# Designing a minibinder for a PadR transcription regulator

The target is the transcription regulator PadR N-terminal domain-containing protein from Actinomycetota.

Target sequence: MTAKSMTRAAFFVLTALADRPRHGYGILREIEELSDGEVQLRVGTLYGVLDRLTADGLIVLDREEVQQGRLRRYYRLTDAGVAALDAEAERMAAGAGAAKRRIAEGRRAGAPARPAARPAEPPTAPGLAGGYA

Starting binder: MTELEKEAERVIERLDDIVEKYIEDGDMNLDEAESVLKRFDDMIEDPNLPEEYKSQIRFHKGFFEEILDEYKEK

Co-folded model of the target and the binder:
């Protein structure tokens, strides 16, 4: 049985934390940059992903800062989080490689040669002696 | 689900909509944003709202305060 697969949102959250600790809004902004705007998490989704990743031991609170009476919480990857992200990245790379190989194989099979394909010869029909000569 | 819990979900979603609009367009309705924050403060203090909702509200409030600071400093 394979391990529970990582959701796309979880993958991007872990990736956003791979280079440094970040607070919630910083994570959201980094995901948008990493995905060129194609992945936008709503705040509620981010909350759920962070809660689950914390419960799974993949991230932890790194530090808290107080600025102007407001608390900022920074999250970081644990060693388990790094390992999970690395394993998922390897699975994705293998899948991408397989896809590229299949595309290349299809191009060879459909090579754009304009062959003078010979018509398939019909089976020789006995009994058409007059017709063959 | 109680009516208070349904309202909490609606106010949380309203904040998510405000944040999404800000991220997409750079626009924010400050009166609406402050109204949502006030409602969050009331809900955090309401003894009839379960703690799981209050935890989510605290996260959203803190998250949004960071965005609001960024917007006001433009």
């Amino acid at each position: 049985m394979t391990a529970k697969s990582m959701t796309r949102a979880a993958f991007f959250v872990l990736t956003a934390l791979a280079d440094r600790p970040r607070h919630g809004y910083g994570i959201l902004r980094e995901i948008e940059e990493l995905s060129d705007g194609e992945v936008q998490l709503r705040v509620g989704t981010l909350y759920g992903v962070l809660d689950r990743l914390t419960a799974d031991g993949l991230i932890v609170l790194d530090r808290e800062e107080v600025q102007q009476g407001r608390l900022r919480r920074y999250y970081r990857l644990t060693d388990a989080g790094v390992a999970a992200l690395d394993a998922e990245a390897e699975r994705m790379a293998a899948g991408a490689g397989a896809a590229k190989r299949r595309i290349a194989e299809g191009r060879r099979a459909g090579a754009p040669a304009r062959p003078a394909a010979r018509p398939a010869e019909p089976p020789t029909a006995p009994g058409l002696a007059g017709g063959y000569a | 689900m109680t009516e208070l819990e349904k309202e909490a979900e609606r106010v949380i979603e309203r904040l998510d909509d405000i944040v999404e609009k800000y991220i997409e367009d750079g626009d924010m309705n400050l009166d609406e944003a402050e109204s949502v924050l006030k409602r969050f403060d009331d809900m955090i203090e309401d003894p009839n709202l379960p703690e799981e909702y209050k935890s989510q509200i605290r996260f959203h409030k803190g998250f949004f305060e960071e965005i609001l600071d960024e917007y006001k400093e433009k």

All structures and all effects of sequence changes described here are computed predictions, not measurements.

## The two binding helices

Against the target, a binder with asparagine in place of Ile23 and methionine in place of both Gln56 and Phe59 is predicted to perform far worse than the incumbent, the best design so far. No reliable binding arrangement emerges. Ile23 had rested on target Leu28, Gln56 on target Tyr47, and Phe59 on target Val43, Leu46, Tyr47 and Leu50, so lost hydrophobic packing is a plausible cause. The starting binder remains the incumbent, and each candidate builds on it until another replaces it.

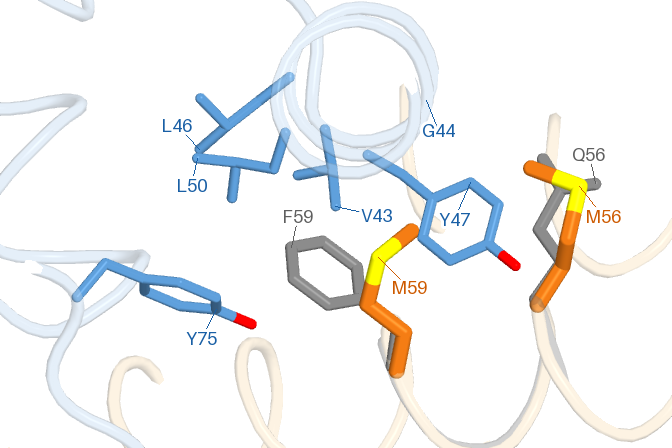
Methionine in place of Phe59 and Gln56, overlaid on the earlier pose near target Val43, Leu46, Tyr47 and Leu50, with old side chains gray, new ones orange and target residues blue. Only one of the repeated predictions is pictured each time, with dashes for its possible hydrogen bonds; the discussion ignores those that don't recur across predictions.

Glutamate in place of Gln56, with lysine in place of Glu66, is predicted to bind more loosely. Position 56 leaves target Tyr47, and position 66 trades target His23 and Arg72 for a salt bridge to target Glu32 as the binder docks differently. A positive charge may be unwelcome beside Arg72.

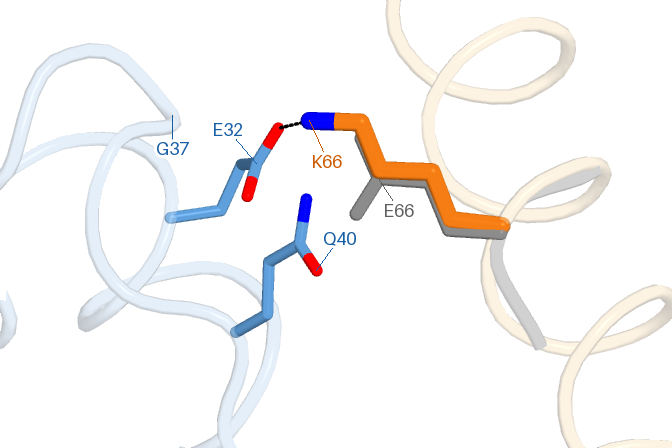
Lysine in place of Glu66 near target Glu32 and Gln40, with the old binder overlaid on the new pose.

Arginine in place of Glu13, with phenylalanine in place of Tyr22, severely compromises predicted affinity. Position 13 only grazes target Arg42 in either form, and position 22 loses a faint touch on target Tyr25. Repulsion between the arginines is possible, but such slight contacts do not explain the drop.

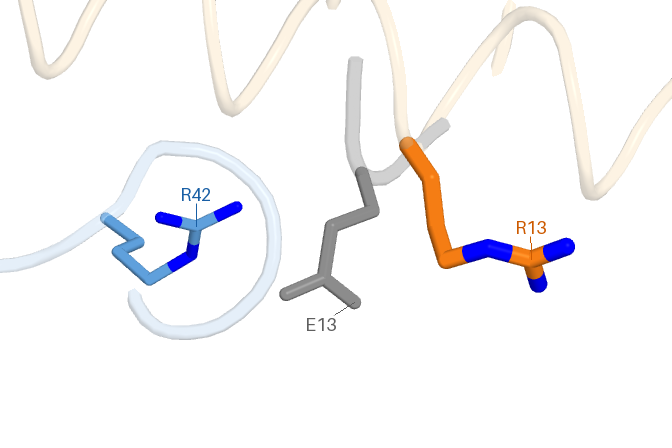
Arginine in place of Glu13 beside target Arg42.

With tryptophan in place of Val19, phenylalanine in place of Ser55 and methionine in place of His60, modelled binding strength seems lower than the incumbent's. Trp19 reaches beyond target Val43 to Tyr25, Leu28 and the Leu41 backbone. However, Ser55's hydrogen bond to target Tyr47 and His60's to the target Gly44 backbone both disappear, which may outweigh the added packing.

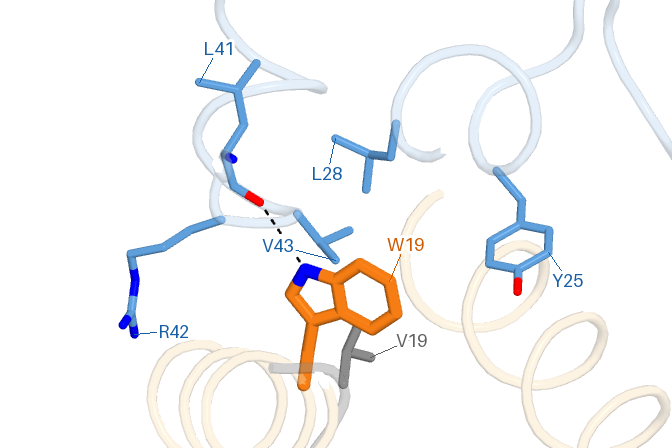
Tryptophan in place of Val19 among target Tyr25, Leu28, Leu41 and Val43.

## The acidic residues and their neighbours

The form with asparagine in place of both Asp16 and Glu20, and aspartate in place of Glu65, is predicted to perform far worse, with no dependable placement on the target. Asp16 had bonded to the target Gly44 backbone, Glu20 had paired with target Arg42, and Glu65 had lain against target Arg70. Removing two negative charges near Arg42 probably hurts.

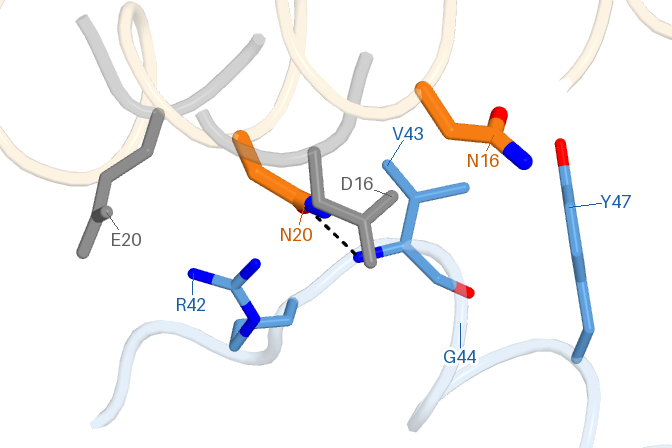
Asparagine in place of Glu20 and Asp16 near target Arg42, Val43 and Gly44.

Glutamine in place of Asp16, leucine in place of Phe59 and lysine in place of Glu70 give a much looser predicted binder, whose position is uncertain. Glu70 had hydrogen-bonded to target Tyr25 and formed a salt bridge with target Arg29, which lysine would be expected to repel. The Gly44 bond and the aromatic packing are disturbed too, so the blame cannot be divided.

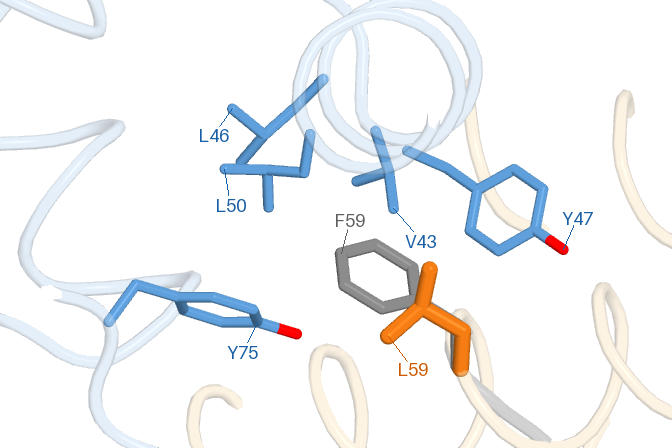
Leucine in place of Phe59, overlaid on the earlier pose near target Val43, Leu46, Tyr47 and Leu50.

Methionine in place of Phe59, lysine in place of Ile67 and aspartate in place of Glu70 sharply reduce predicted affinity, leaving no credible complex. Ile67 and Glu70 had both packed against target Tyr25. Charging one and shortening the other may spoil that contact, while flexible methionine may poorly mimic the ring at 59.

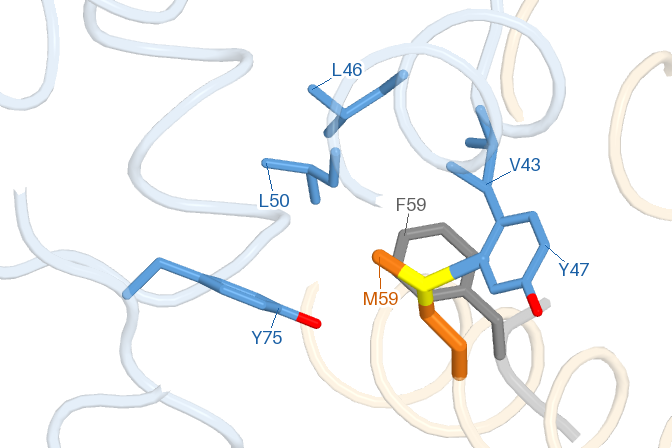
Methionine in place of Phe59 near target Val43, Leu46, Tyr47 and Leu50.

Computed binding strength with tyrosine in place of Asp17 and asparagine in place of Glu66 is far lower, and the docking is unresolved. Asp17 had paired with target Arg42, and Glu66 had met target His23 and Arg72. Each substitution removes an acid facing an arginine.

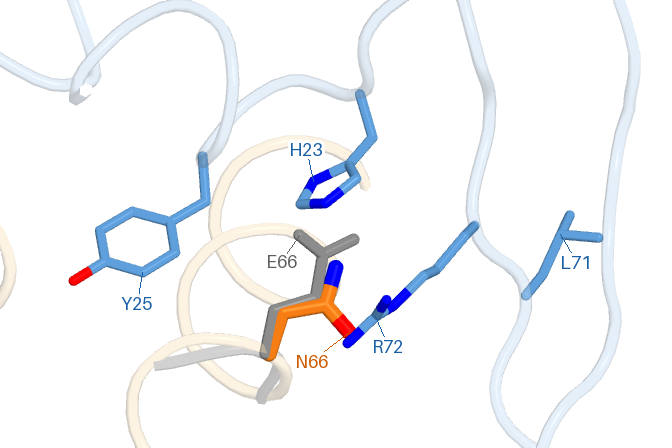
Asparagine in place of Glu66, overlaid on the earlier pose near target His23, Tyr25 and Arg72.

The candidate with lysine in place of Gln56 and asparagine in place of Glu66 is predicted to perform far worse and finds no convincing fit. This second loss with Asn66 suggests that the glutamate's reach or charge matters, though Gln56's packing on target Tyr47 is also at stake.

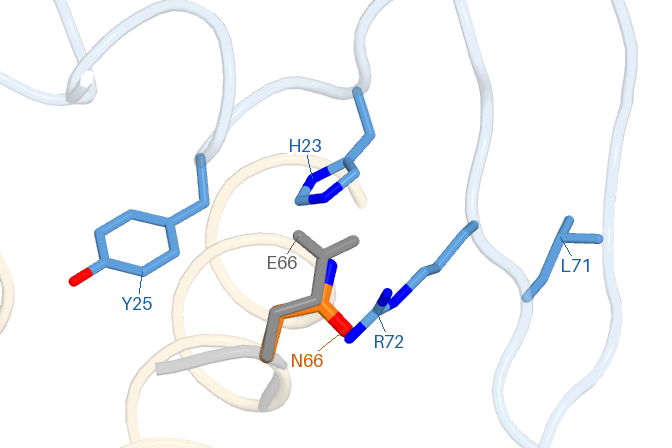
Asparagine in place of Glu66, superposed on the earlier pose beside target His23, Leu71 and Arg72.

Leucine in place of Val19, with glutamine in place of Glu65, makes for much looser predicted binding and no trustworthy pose. Val19 had packed on target Val43, and Glu65 on target Arg70. Crowding or lost charge could contribute, but the contacts do not account for so large an effect from such mild substitutions.

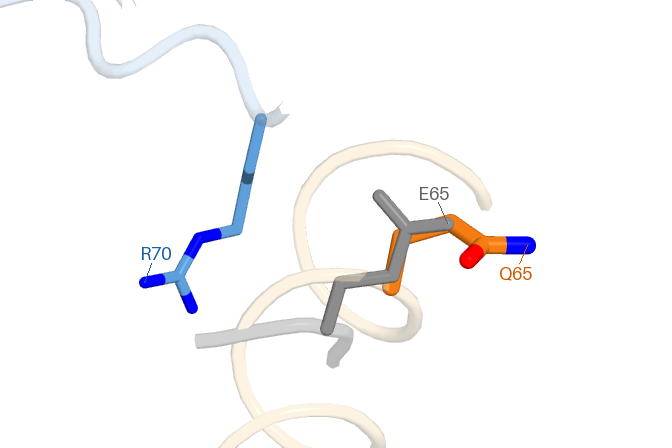
Glutamine in place of Glu65 near target Arg70.

## The target's strand and the Tyr25–Leu28 surface

Glutamate in place of Gly62, with alanine in place of Ile67, boosts predicted affinity. Glycine had no lasting contact, whereas Glu62 packs on target Leu71 and forms a salt bridge with target Arg73. Ala67 still touches target Tyr25, although Ser55 loses its bond to target Tyr47. The new charge pair is a likely source of the gain, and replacing glycine may also steady the helix, but neither substitution is tested alone. Both are carried forward in the new incumbent.

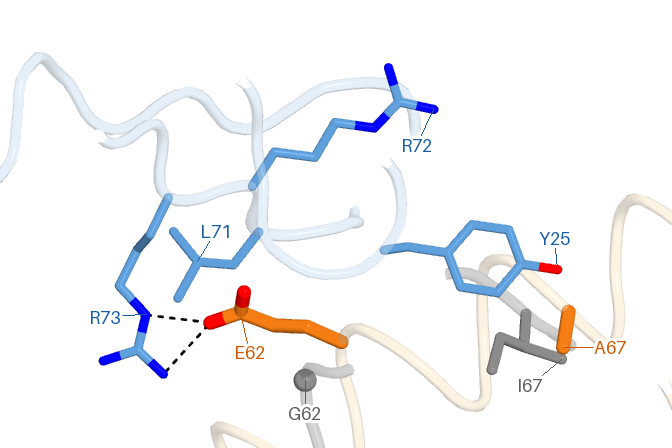
Glutamate in place of Gly62 and alanine in place of Ile67, with target Tyr25, Leu71 and Arg73.

With methionine in place of Ile23 and glutamate in place of Asp69, modelled binding strength seems level with the incumbent's. Met23 keeps target Leu28 and adds Arg29. Binder residues 69 and 65 lose their salt bridges to target Arg70 while Glu66 gains one, so these acids may partly cover for each other. Neither substitution is kept.

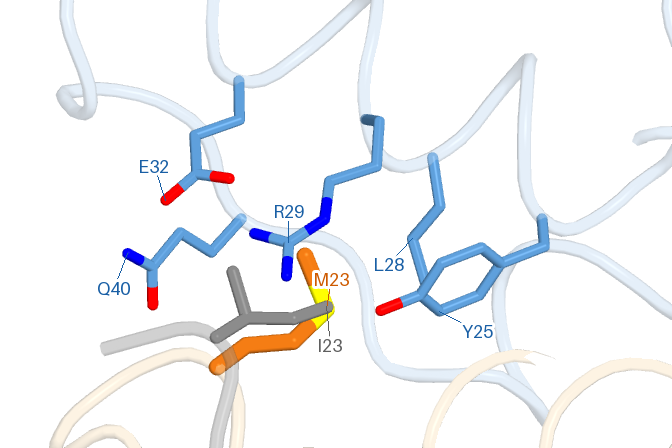
Methionine in place of Ile23 near target Tyr25, Leu28 and Arg29.

The form with glutamine in place of Ile23, methionine in place of Glu62 and aspartate in place of Glu70 is predicted to perform worse. Polar Gln23 only brushes target Leu28, and Met62 touches target Arg73 without a salt bridge. Asp70 keeps its pairing with target Arg29 but loses the hydrogen bond to target Tyr25. Any of these could contribute.

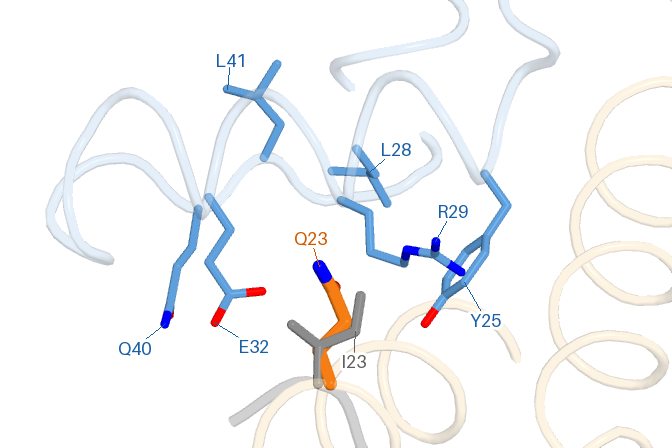
Glutamine in place of Ile23 near target Tyr25, Leu28, Glu32 and Leu41.

## The hydrophobic centre and its rim

Valine in place of Phe59, with aspartate in place of Phe63, is predicted to bind far more loosely, without a well-defined pose. Phe63 had covered target Gly24, Tyr25, Leu28, Val43 and Leu46, next to the patch under Phe59. Shrinking one ring and swapping the other for a charge probably strips the centre of its nonpolar packing.

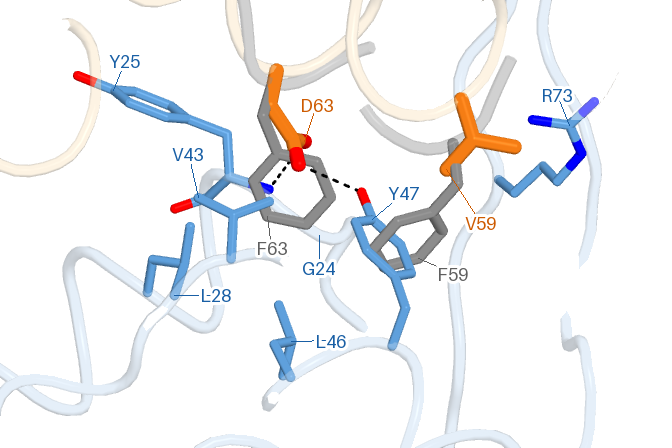
Aspartate in place of Phe63 and valine in place of Phe59 near target Tyr25, Leu28, Val43, Leu46 and Tyr47.

Arginine in place of Ile23, histidine in place of Phe59 and aspartate in place of Glu70 compromise predicted affinity. Arg23 keeps target Leu28 and gains a salt bridge to target Glu32, and Asp70 preserves the glutamate's contacts. His59, however, retains only target Tyr47, suggesting that a polar ring suits the aliphatic patch poorly.

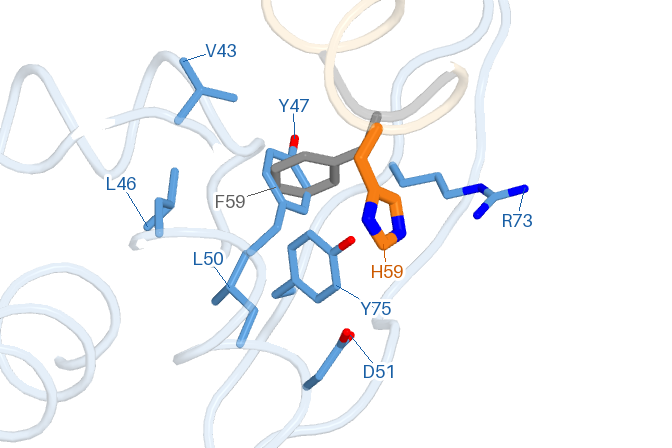
Histidine in place of Phe59 near target Val43, Leu46, Tyr47 and Leu50.

With tyrosine in place of Glu66 and histidine in place of Glu70, computed binding strength seems far lower. Tyr66 packs on target His23, Tyr25 and Arg72 but cannot keep the salt bridge to Arg72. His70 lets go of target Tyr25 and Arg29. Aromatic bulk apparently does not repay two lost charge pairs.

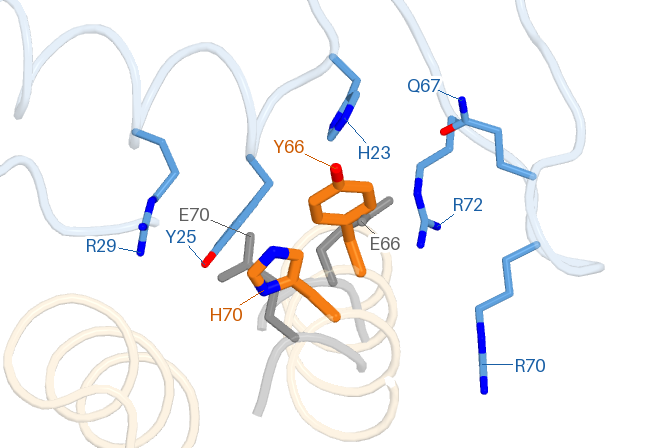
Tyrosine in place of Glu66 and histidine in place of Glu70, with target His23, Tyr25, Arg29 and Arg72.

The candidate with lysine in place of Glu24 and tyrosine in place of Phe59 is predicted to perform far worse. Position 24 loses only a marginal contact with target Gln40. Tyr59, like histidine, holds target Tyr47 but loses Val43, Leu46 and Leu50, perhaps because its hydroxyl is hard to bury there.

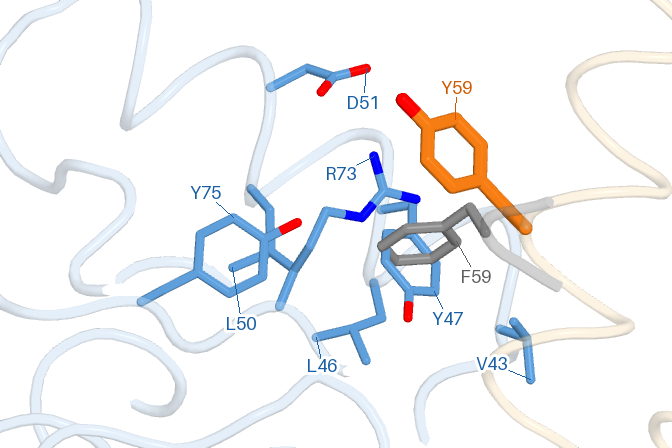
Tyrosine in place of Phe59 near target Val43, Leu46, Tyr47 and Leu50.

Methionine in place of Ile23, with phenylalanine in place of Glu66, is predicted to bind more loosely. Met23 again reaches target Leu28 and Arg29. Phe66 packs much as tyrosine did, without the salt bridge to target Arg72, and Ala67 slips off target Tyr25. Since Met23 appeared in a neutral candidate, position 66 is the likelier cause.

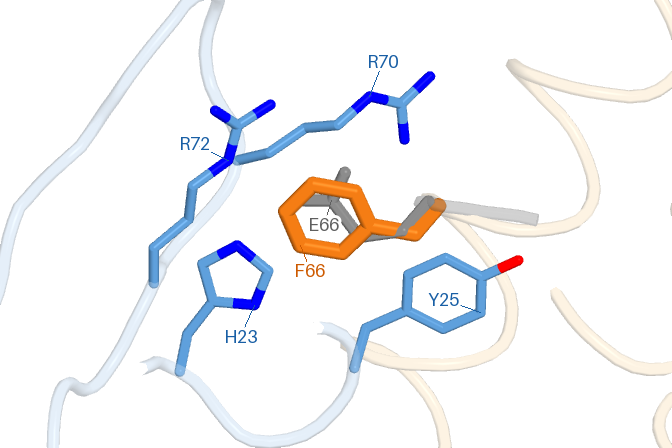
Phenylalanine in place of Glu66 near target His23, Tyr25 and Arg72.

Methionine in place of Ile23, phenylalanine in place of His60 and valine in place of Phe63 greatly boost predicted affinity. Met23 now spans target Tyr25, Leu28 and Arg29, and Phe60 adds target Gly44 to the Val43 contact. Val63 keeps target Gly24, Tyr25 and Val43 but gives up Leu28 and Leu46. Binder Phe59 gains target Gly24, while Asp16 gains a salt bridge to target Arg42 and a bond to the Val43 backbone. A smaller nonpolar residue at 63 beside a larger one at 60 may let the helices seat better, though no candidate isolates either. All three are carried forward.

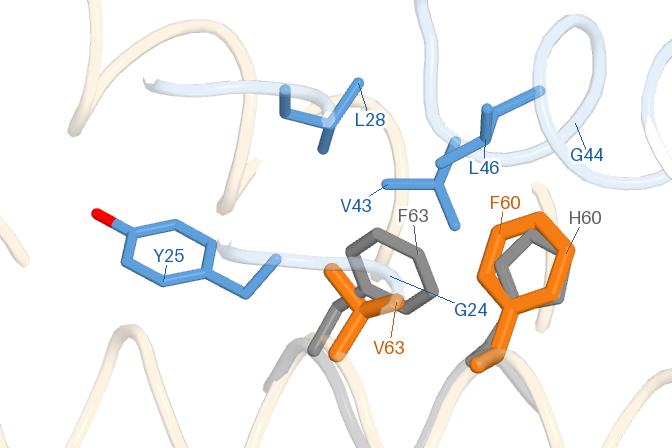
Valine in place of Phe63 and phenylalanine in place of His60, with target Gly24, Tyr25, Val43 and Gly44.

## What the target wants

That last candidate is the best overall, predicted to bind far better than the start. It carries Met23, Phe60, Glu62, Val63 and Ala67.

Final binder: MTELEKEAERVIERLDDIVEKYMEDGDMNLDEAESVLKRFDDMIEDPNLPEEYKSQIRFFKEVFEEALDEYKEK

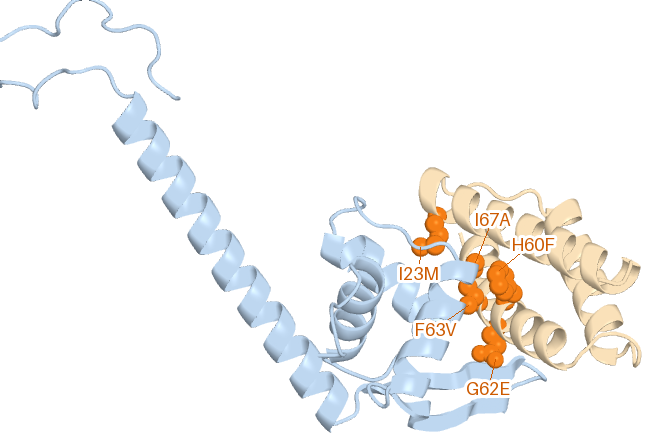
The whole final complex, with the target pale blue, the binder pale orange and side chains that differ from the start as orange spheres.

The predictions favor a nonpolar centre ringed by acids, with the caveat that every substitution was tried in combination. Binder Phe59 covers target Val43, Leu46, Tyr47 and Leu50, and every candidate replacing it fares worse. Binder Val19, Met23, Phe60, Val63 and Ala67 extend the packing across target Gly24, Tyr25, Leu28, Val43 and Gly44, while Ser55 and Gln56 meet target Tyr47. Position 63 appears to need nonpolar character more than bulk.

Around the rim, the predictions favor negative side chains facing the target's arginines: binder positions 13, 16, 17 and 20 for Arg42, 62 for Arg73, 65 and 69 for Arg70, 66 for Arg72, and 70 for Arg29. They disfavor neutralizing or reversing those acids, trading them for aromatic rings, and putting polar or charged groups at 59 or 63.